An arginine stands out from a strand of the chloroplast ATP synthase epsilon chain, offering both a positive charge and a long, greasy stem. It belongs to the site where a 119-residue nanobody is modelled to bind. All structures and outcomes here are computed rather than measured, with each change judged from a prediction of the interface.

The target: MTLNLCVLTPNRIVWDSEVKEIILSTNSGQIGVLANHAPIATAVDIGILKIRLANQWLTMALMGGFARIGNNEITILVNDAEKNSDIDPQEAQQTLEIAEANLRKAEGKRQTIEANLALRRARTRVEALNTI

The starting nanobody: QVQLVESGGGLVQAGGTLKLSCAASGSISHLLAIAWYRQAPGKQRELVASIARNGGTNYADSVKGRFTISKDNAENTLYLRMNSLKPEDTAVYYCKAHELIGNEPYAYWGQGTQVTVSS

Computed backbone of the complex, before any changes:
Amino acid sequence: MTLNLCVLTPNRIVWDSEVKEIILSTNSGQIGVLANHAPIATAVDIGILKIRLANQWLTMALMGGFARIGNNEITILVNDAEKNSDIDPQEAQQTLEIAEANLRKAEGKRQTIEANLALRRARTRVEALNTI
Amino acid sequence: QVQLVESGGGLVQAGGTLKLSCAASGSISHLLAIAWYRQAPGKQRELVASIARNGGTNYADSVKGRFTISKDNAENTLYLRMNSLKPEDTAVYYCKAHELIGNEPYAYWGQGTQVTVSS
């Protein structure tokens, strides 16, 4: 049995291939998906997607969305996605520092919520660079 | 649920042109994406060209400048115009649609149409 993974954003298809396994961050925690997994539909948190090919893992930073799993097909629609190989380490670190500074300067509820979201996104991009 | 039927494949000489069609059983204007894939013998299926909901198009490097994807929302049909065909373009070509029902993303495949390019 083969497992197929498609990751897309509103603007493009980011990934579409056979995979051996994924580990996905959901609103209820991390789940592992292998072939013949029971059907599930779940929200996807801002977090790391781990993808196992043959003998290697790769990671992708996901900016939240929804996933549908069934019949050995995984379809993930997210607001944005970046493979770790596409993330510039220096830019990701600079973006993280900016997000941290903006949270410290945030005033009021809306600015604080927006700053925390930006920080979560920035941390996730840096995490993708450091996660196998 | 969207059903997809491809047509327009066939045998063509190298350098030739083909136009593939993918007829959808329902509206394609609301789809997240609709795309052409191909699978050559012994190879994994690969994305050839796609149209996102915002109208943006993407092409595989191997077909840029030679292939053009388009759609007709009134006729619920996706097209692939293939120019300057090469033997390595020989494959079964599939139409795929992505639909959002509620918050859940769904995928649908057509049955494929054979394209054979002879030298």
């Amino acid at each position: 049995m083969t497992l197929n993974l498609c990751v897309l954003t509103p603007n493009r298809i980011v990934w579409d291939s056979e995979v051996k396994e994924i580990i996905l961050s959901t609103n209820s925690g991390q789940i592992g998906v292998l072939a013949n997994h029971a059907p599930i539909a779940t929200a996807v948190d801002i977090g790391i997607l781990k993808i196992r090919l043959a003998n290697q893992w790769l990671t992708m930073a996901l900016m939240g969305g929804f996933a549908r799993i069934g019949n050995n097909e995984i379809t993930i629609l997210v607001n944005d996605a970046e493979k770790n190989s596409d993330i510039d380490p220096q830019e990701a670190q600079q973006t993280l520092e900016i997000a941290e500074a903006n949270l410290r300067k945030a005033e009021g509820k809306r600015q604080t919520i927006e700053a925390n979201l930006a920080l979560r996104r920035a941390r996730t991009r840096v995490e993708a660079l450091n996660t196998i | 649920q969207v059903q997809l039927v491809e047509s327009g494949g066939g045998l063509v000489q190298a350098g030739g042109t083909l136009k593939l069609s993918c007829a959808a059983s329902g509206s394609i204007s609301h789809l997240l994406a609709i795309a052409w894939y191909r699978q050559a013998p012994g190879k994994q299926r690969e994305l050839v060209a796609s149209i996102a909901r915002n109208g943006g198009t993407n092409y595989a490097d191997s077909v840029k400048g030679r292939f053009t994807i388009s759609k007709d929302n009134a006729e619920n049909t996706l097209y692939l115009r293939m120019n300057s065909l090469k033997p390595e373009d020989t494959a079964v070509y599939y139409c795929k649609a992505h639909e959002l029902i509620g918050n859940e993303p769904y995928a649908y495949w057509g049955q494929g149409t054979q394209v054979t390019v002879s030298s």

Numbering runs sequentially along each chain, not by an antibody scheme. Every replacement is in the nanobody, and each variant is compared with the current lead.

Does p.Lys96Val leave binding intact? Lys96, in the CDR3 loop, forms a salt bridge with target Asp16. No, predicted binding is severely impaired. The variant has no reliable placement on the target, plausibly because valine cannot pair with the aspartate's charge.

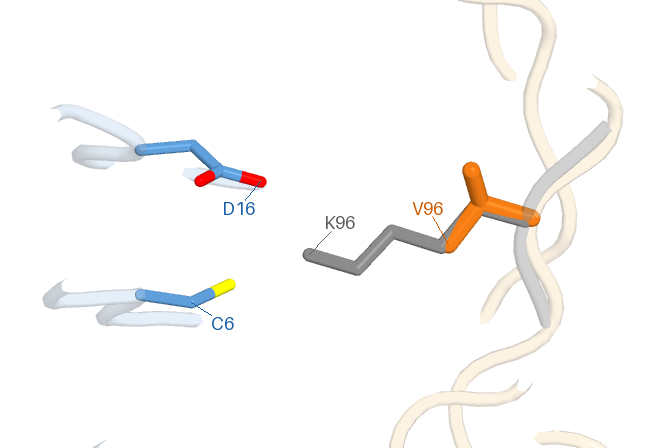
The p.Lys96Val variant laid onto the earlier pose, with the old side chain gray, the new one orange, and target Cys6 and Asp16 blue. Here and below, any dashes link polar atoms that lie close in one sampled model; the description keeps to bonds found in a majority of the models.

Does binding rise after p.Ser50Phe? Ser50, in CDR2, just grazes target Ile13. No, it is predicted to fall sharply. No convincing complex emerges, which suggests that there is too little room for an aromatic ring.

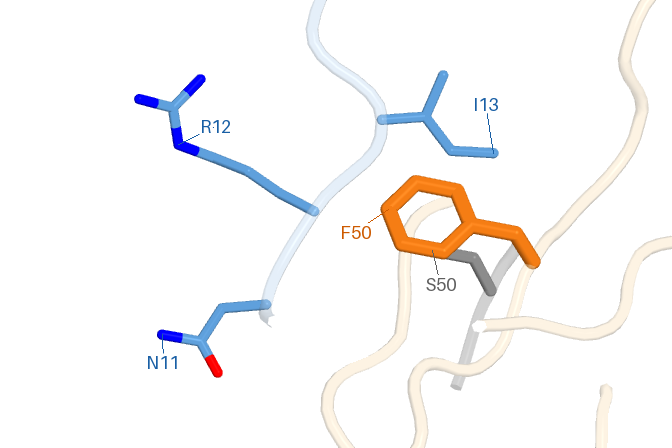
The p.Ser50Phe replacement beside target Asn11, Arg12 and Ile13.

Is the p.Ala107Pro variant a poorer binder? Ala107, in CDR3, brushes target Thr75. No, it is a better binder in the prediction and becomes the current lead. Proline only skims target Glu73 and Thr75, while some packing on target Cys6, Phe66 and Leu77 disappears elsewhere. The contacts do not explain the gain, though proline may stiffen the loop helpfully.

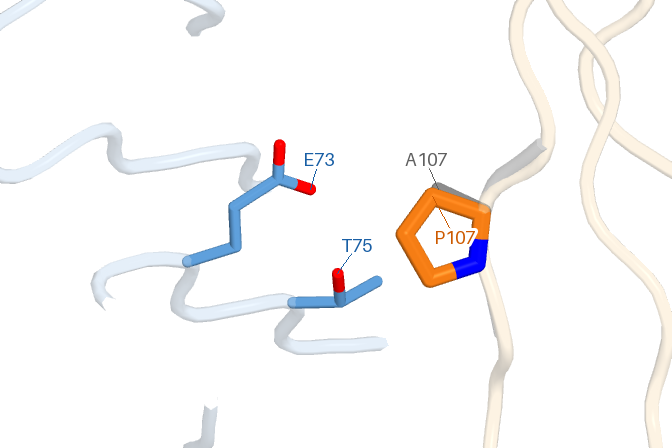
The p.Ala107Pro replacement beside target Glu73 and Thr75.

Does p.Pro105Val improve binding? Pro105, in CDR3, rests on target Thr75 and Leu77. Yes, modelled binding improves, and valine is kept. It holds both contacts and adds a backbone hydrogen bond to target Arg68, while nanobody Leu32 returns to target Leu77. Unlike proline, valine has a backbone NH and favors an extended shape, either of which could help it settle against a strand.

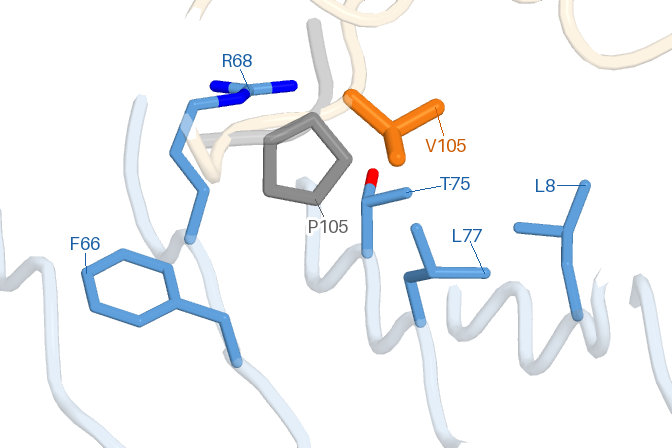
The p.Pro105Val replacement among target Arg68, Thr75 and Leu77.

Is p.Tyr106Trp deleterious? Tyr106, in CDR3, lies against target Arg68. No, it is predicted to be neutral, and tyrosine stays. Tryptophan meets the same arginine, so the larger ring seems to add nothing useful.

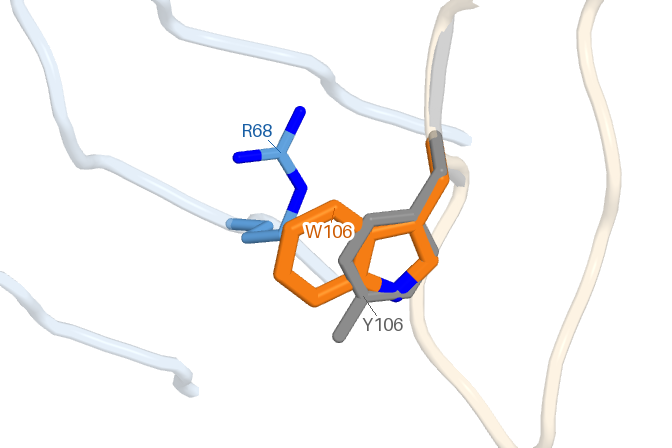
The p.Tyr106Trp replacement beside target Arg68.

Does binding survive p.Glu104Leu? In the current lead, Glu104 of CDR3 presses against target Phe66 and Arg68. Yes, and computed binding improves, so leucine is carried forward. It contacts target Ala41 and Arg68. The glutamate's initial salt bridge to that arginine is already gone at this stage, and a nonpolar side chain probably better suits the alanine and the arginine's stem.

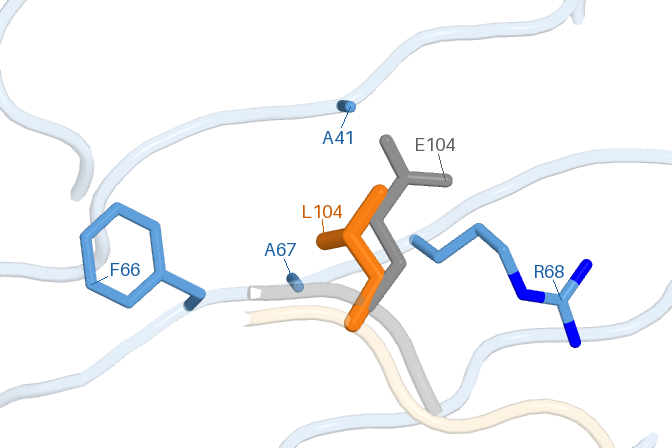
The p.Glu104Leu replacement among target Ala41, Phe66 and Arg68.

Does binding increase with p.Asn54His? Asn54, in CDR2, now has only a glancing contact with target Asn11. No, predicted binding stays flat, and asparagine remains. Histidine finds no consistent partner, suggesting that this position contributes little.

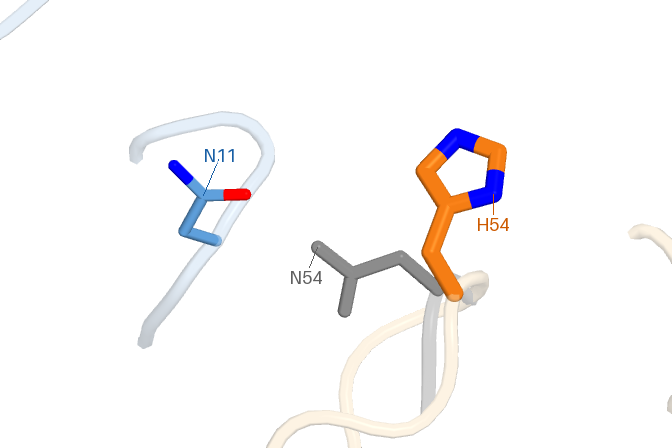
The p.Asn54His replacement near target Asn11.

Does p.Leu104Ile make a poorer binder? Leu104 sits against target Ala41 and Arg68. Yes, the variant is expected to bind less well. Isoleucine keeps the arginine contact but loses the alanine, and nanobody Val105 loses its backbone hydrogen bond. Branching closer to the backbone may both change the side chain's reach and nudge the loop aside.

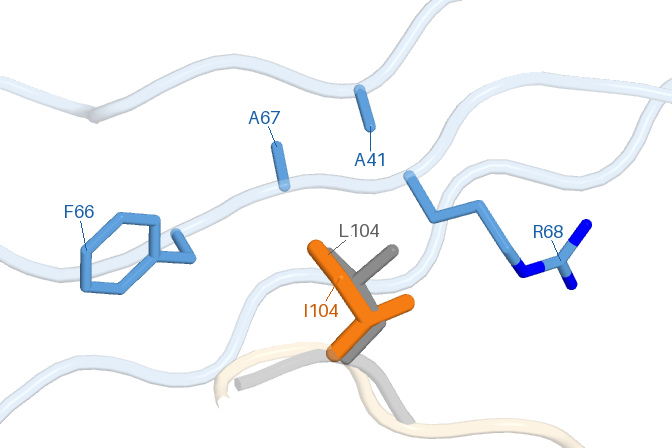
The p.Leu104Ile replacement among target Ala41, Phe66 and Arg68.

Does p.Leu32Phe strengthen binding? Leu32, in CDR1, leans on target Leu77. No, the modelled effect is roughly neutral, and leucine stays. Phenylalanine reaches target Leu8 as well as Leu77, so this hydrophobic patch apparently accepts extra bulk without rewarding it.

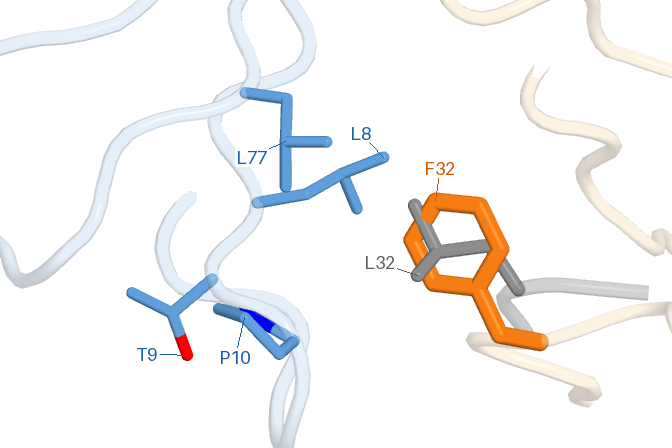
The p.Leu32Phe replacement among target Leu8, Pro10 and Leu77.

Is p.Pro107Phe harmful? Pro107 lightly touches target Arg68 and Glu73. Yes, it weakens predicted binding, even though the ring packs against target Glu73 and Thr75 and nanobody Val105 gains a backbone hydrogen bond to that threonine. Since proline outperforms both alanine and phenylalanine, loop shape may matter more here than contact.

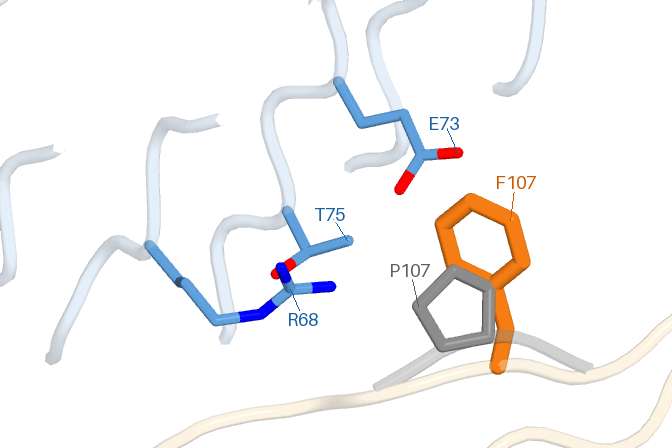
The p.Pro107Phe replacement beside target Arg68, Glu73 and Thr75.

Does p.Ala33Ile leave binding intact? Ala33, in CDR1, rests on target Ile13. Yes, and predicted binding improves, so isoleucine joins the current lead. It spans target Arg12 and Ile13, while nanobody Asn58 gains a hydrogen bond to the backbone of target Asn11. The larger side chain probably fills space that alanine leaves empty.

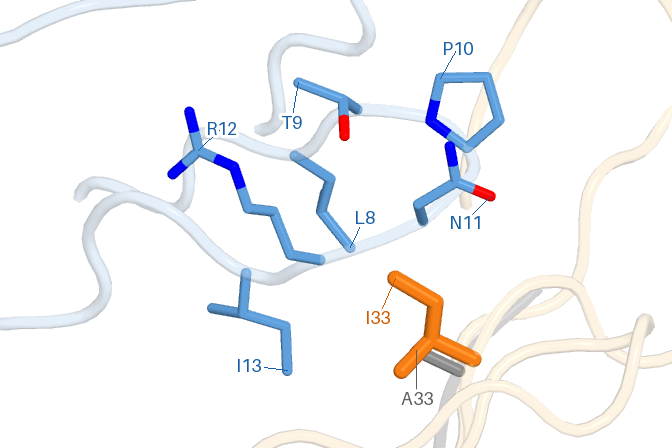
The p.Ala33Ile replacement beside target Asn11, Arg12 and Ile13.

Does binding rise after p.Asn58Val? Asn58, in CDR2, makes that new hydrogen bond to target Asn11. No, computed binding holds about level, and asparagine is retained. Valine merely brushes target Asn11 and Arg12, so the bond looks dispensable, perhaps because water is a comparable partner.

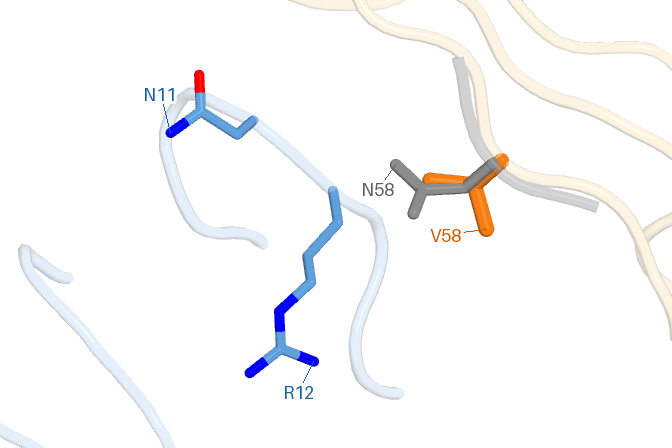
The p.Asn58Val replacement near target Asn11 and Arg12.

Is the p.Lys96Arg variant a poorer binder? Lys96 still pairs with target Asp16. Yes, it is predicted to be poorer. Arginine also forms the salt bridge, so the contacts leave the loss unexplained. Its broader tip may fit less comfortably than lysine's.

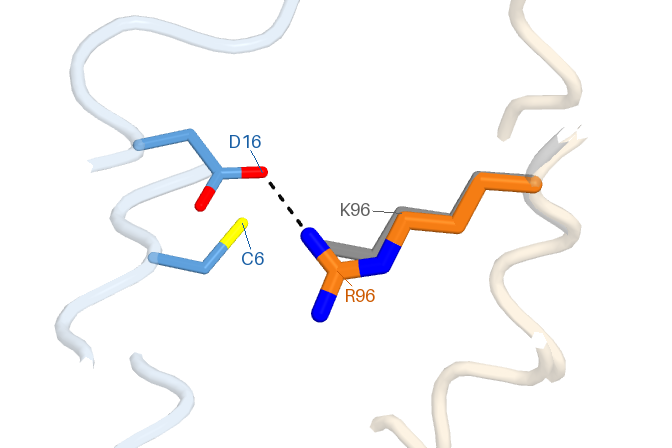
The p.Lys96Arg replacement beside target Cys6 and Asp16.

Does p.Asn103Ser improve binding? Asn103, in CDR3, lies against target Phe66. No, the prediction is about the same, and the current lead stands. Serine touches the same ring, suggesting that either small polar residue will serve.

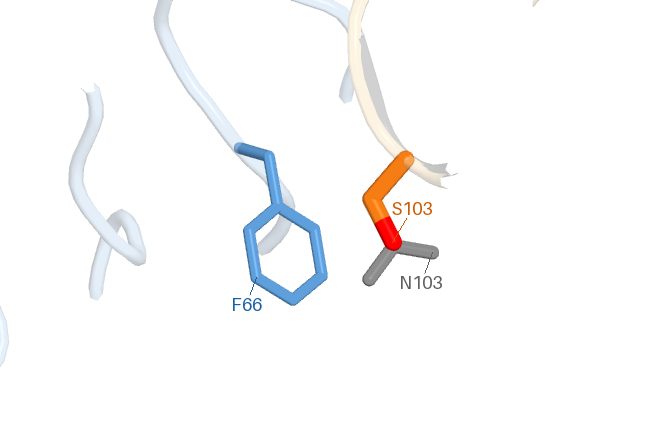
The p.Asn103Ser replacement beside target Phe66.

Is p.Leu100Glu deleterious? Leu100, in CDR3, contacts target Leu77. No, it is modelled as neutral, though it is not adopted. Glutamate preserves the contact, possibly using its carbon stem while its charge faces water.

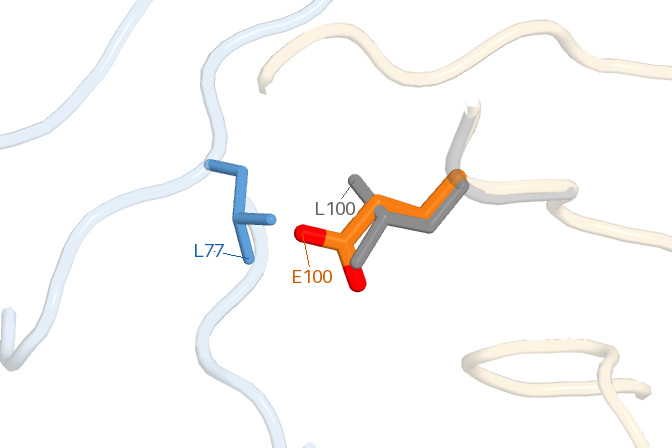
The p.Leu100Glu replacement beside target Leu77.

Does p.Val105Leu preserve binding? Val105 sits on target Thr75 and Leu77, with its backbone hydrogen-bonded to target Arg68. No, it impairs predicted binding. Leucine keeps those interactions, and both it and nanobody Ile33 reach target Leu8, but nanobody His98 loses contact with target Ile13. The longer side chain may displace neighbors that already fit well.

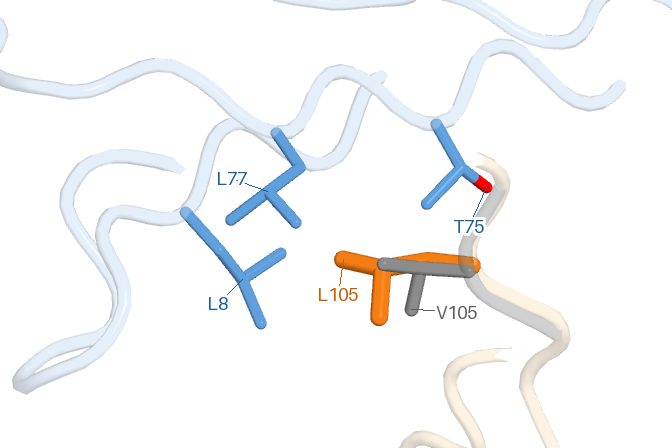
The p.Val105Leu replacement among target Leu8, Thr75 and Leu77.

The best design overall carries p.Ala33Ile, p.Glu104Leu, p.Pro105Val and p.Ala107Pro. It has a confidently modelled interface and is predicted to bind far better than the starting nanobody.

Its sequence: QVQLVESGGGLVQAGGTLKLSCAASGSISHLLIIAWYRQAPGKQRELVASIARNGGTNYADSVKGRFTISKDNAENTLYLRMNSLKPEDTAVYYCKAHELIGNLVYPYWGQGTQVTVSS

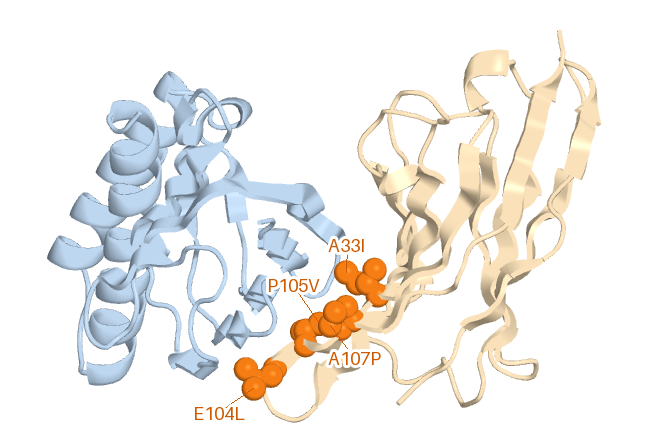
The final complex, with the target pale blue, the nanobody pale orange, and side chains that differ from the start as orange spheres.

The predictions favor a binder that combines a specific charge pair with closely fitted nonpolar side chains. On one side of the site, nanobody Lys96 and Tyr37 engage target Asp16, and nanobody Ile33 covers target Arg12 and Ile13. On the other, CDR3 does best with leucine at 104 against target Ala41 and Arg68, valine at 105 on target Thr75 and Leu77 with its backbone bonded to the arginine, and proline at 107, probably for shape.

Nanobody positions 32, 54, 58, 100, 103 and 106 each tolerate the one alternative tried. The predictions argue against exchanging Lys96, even for arginine, placing a bulky ring at 50 or 107, moving the branch point at 104, or lengthening the side chain at 105. On this surface, they favor a good fit over extra contacts.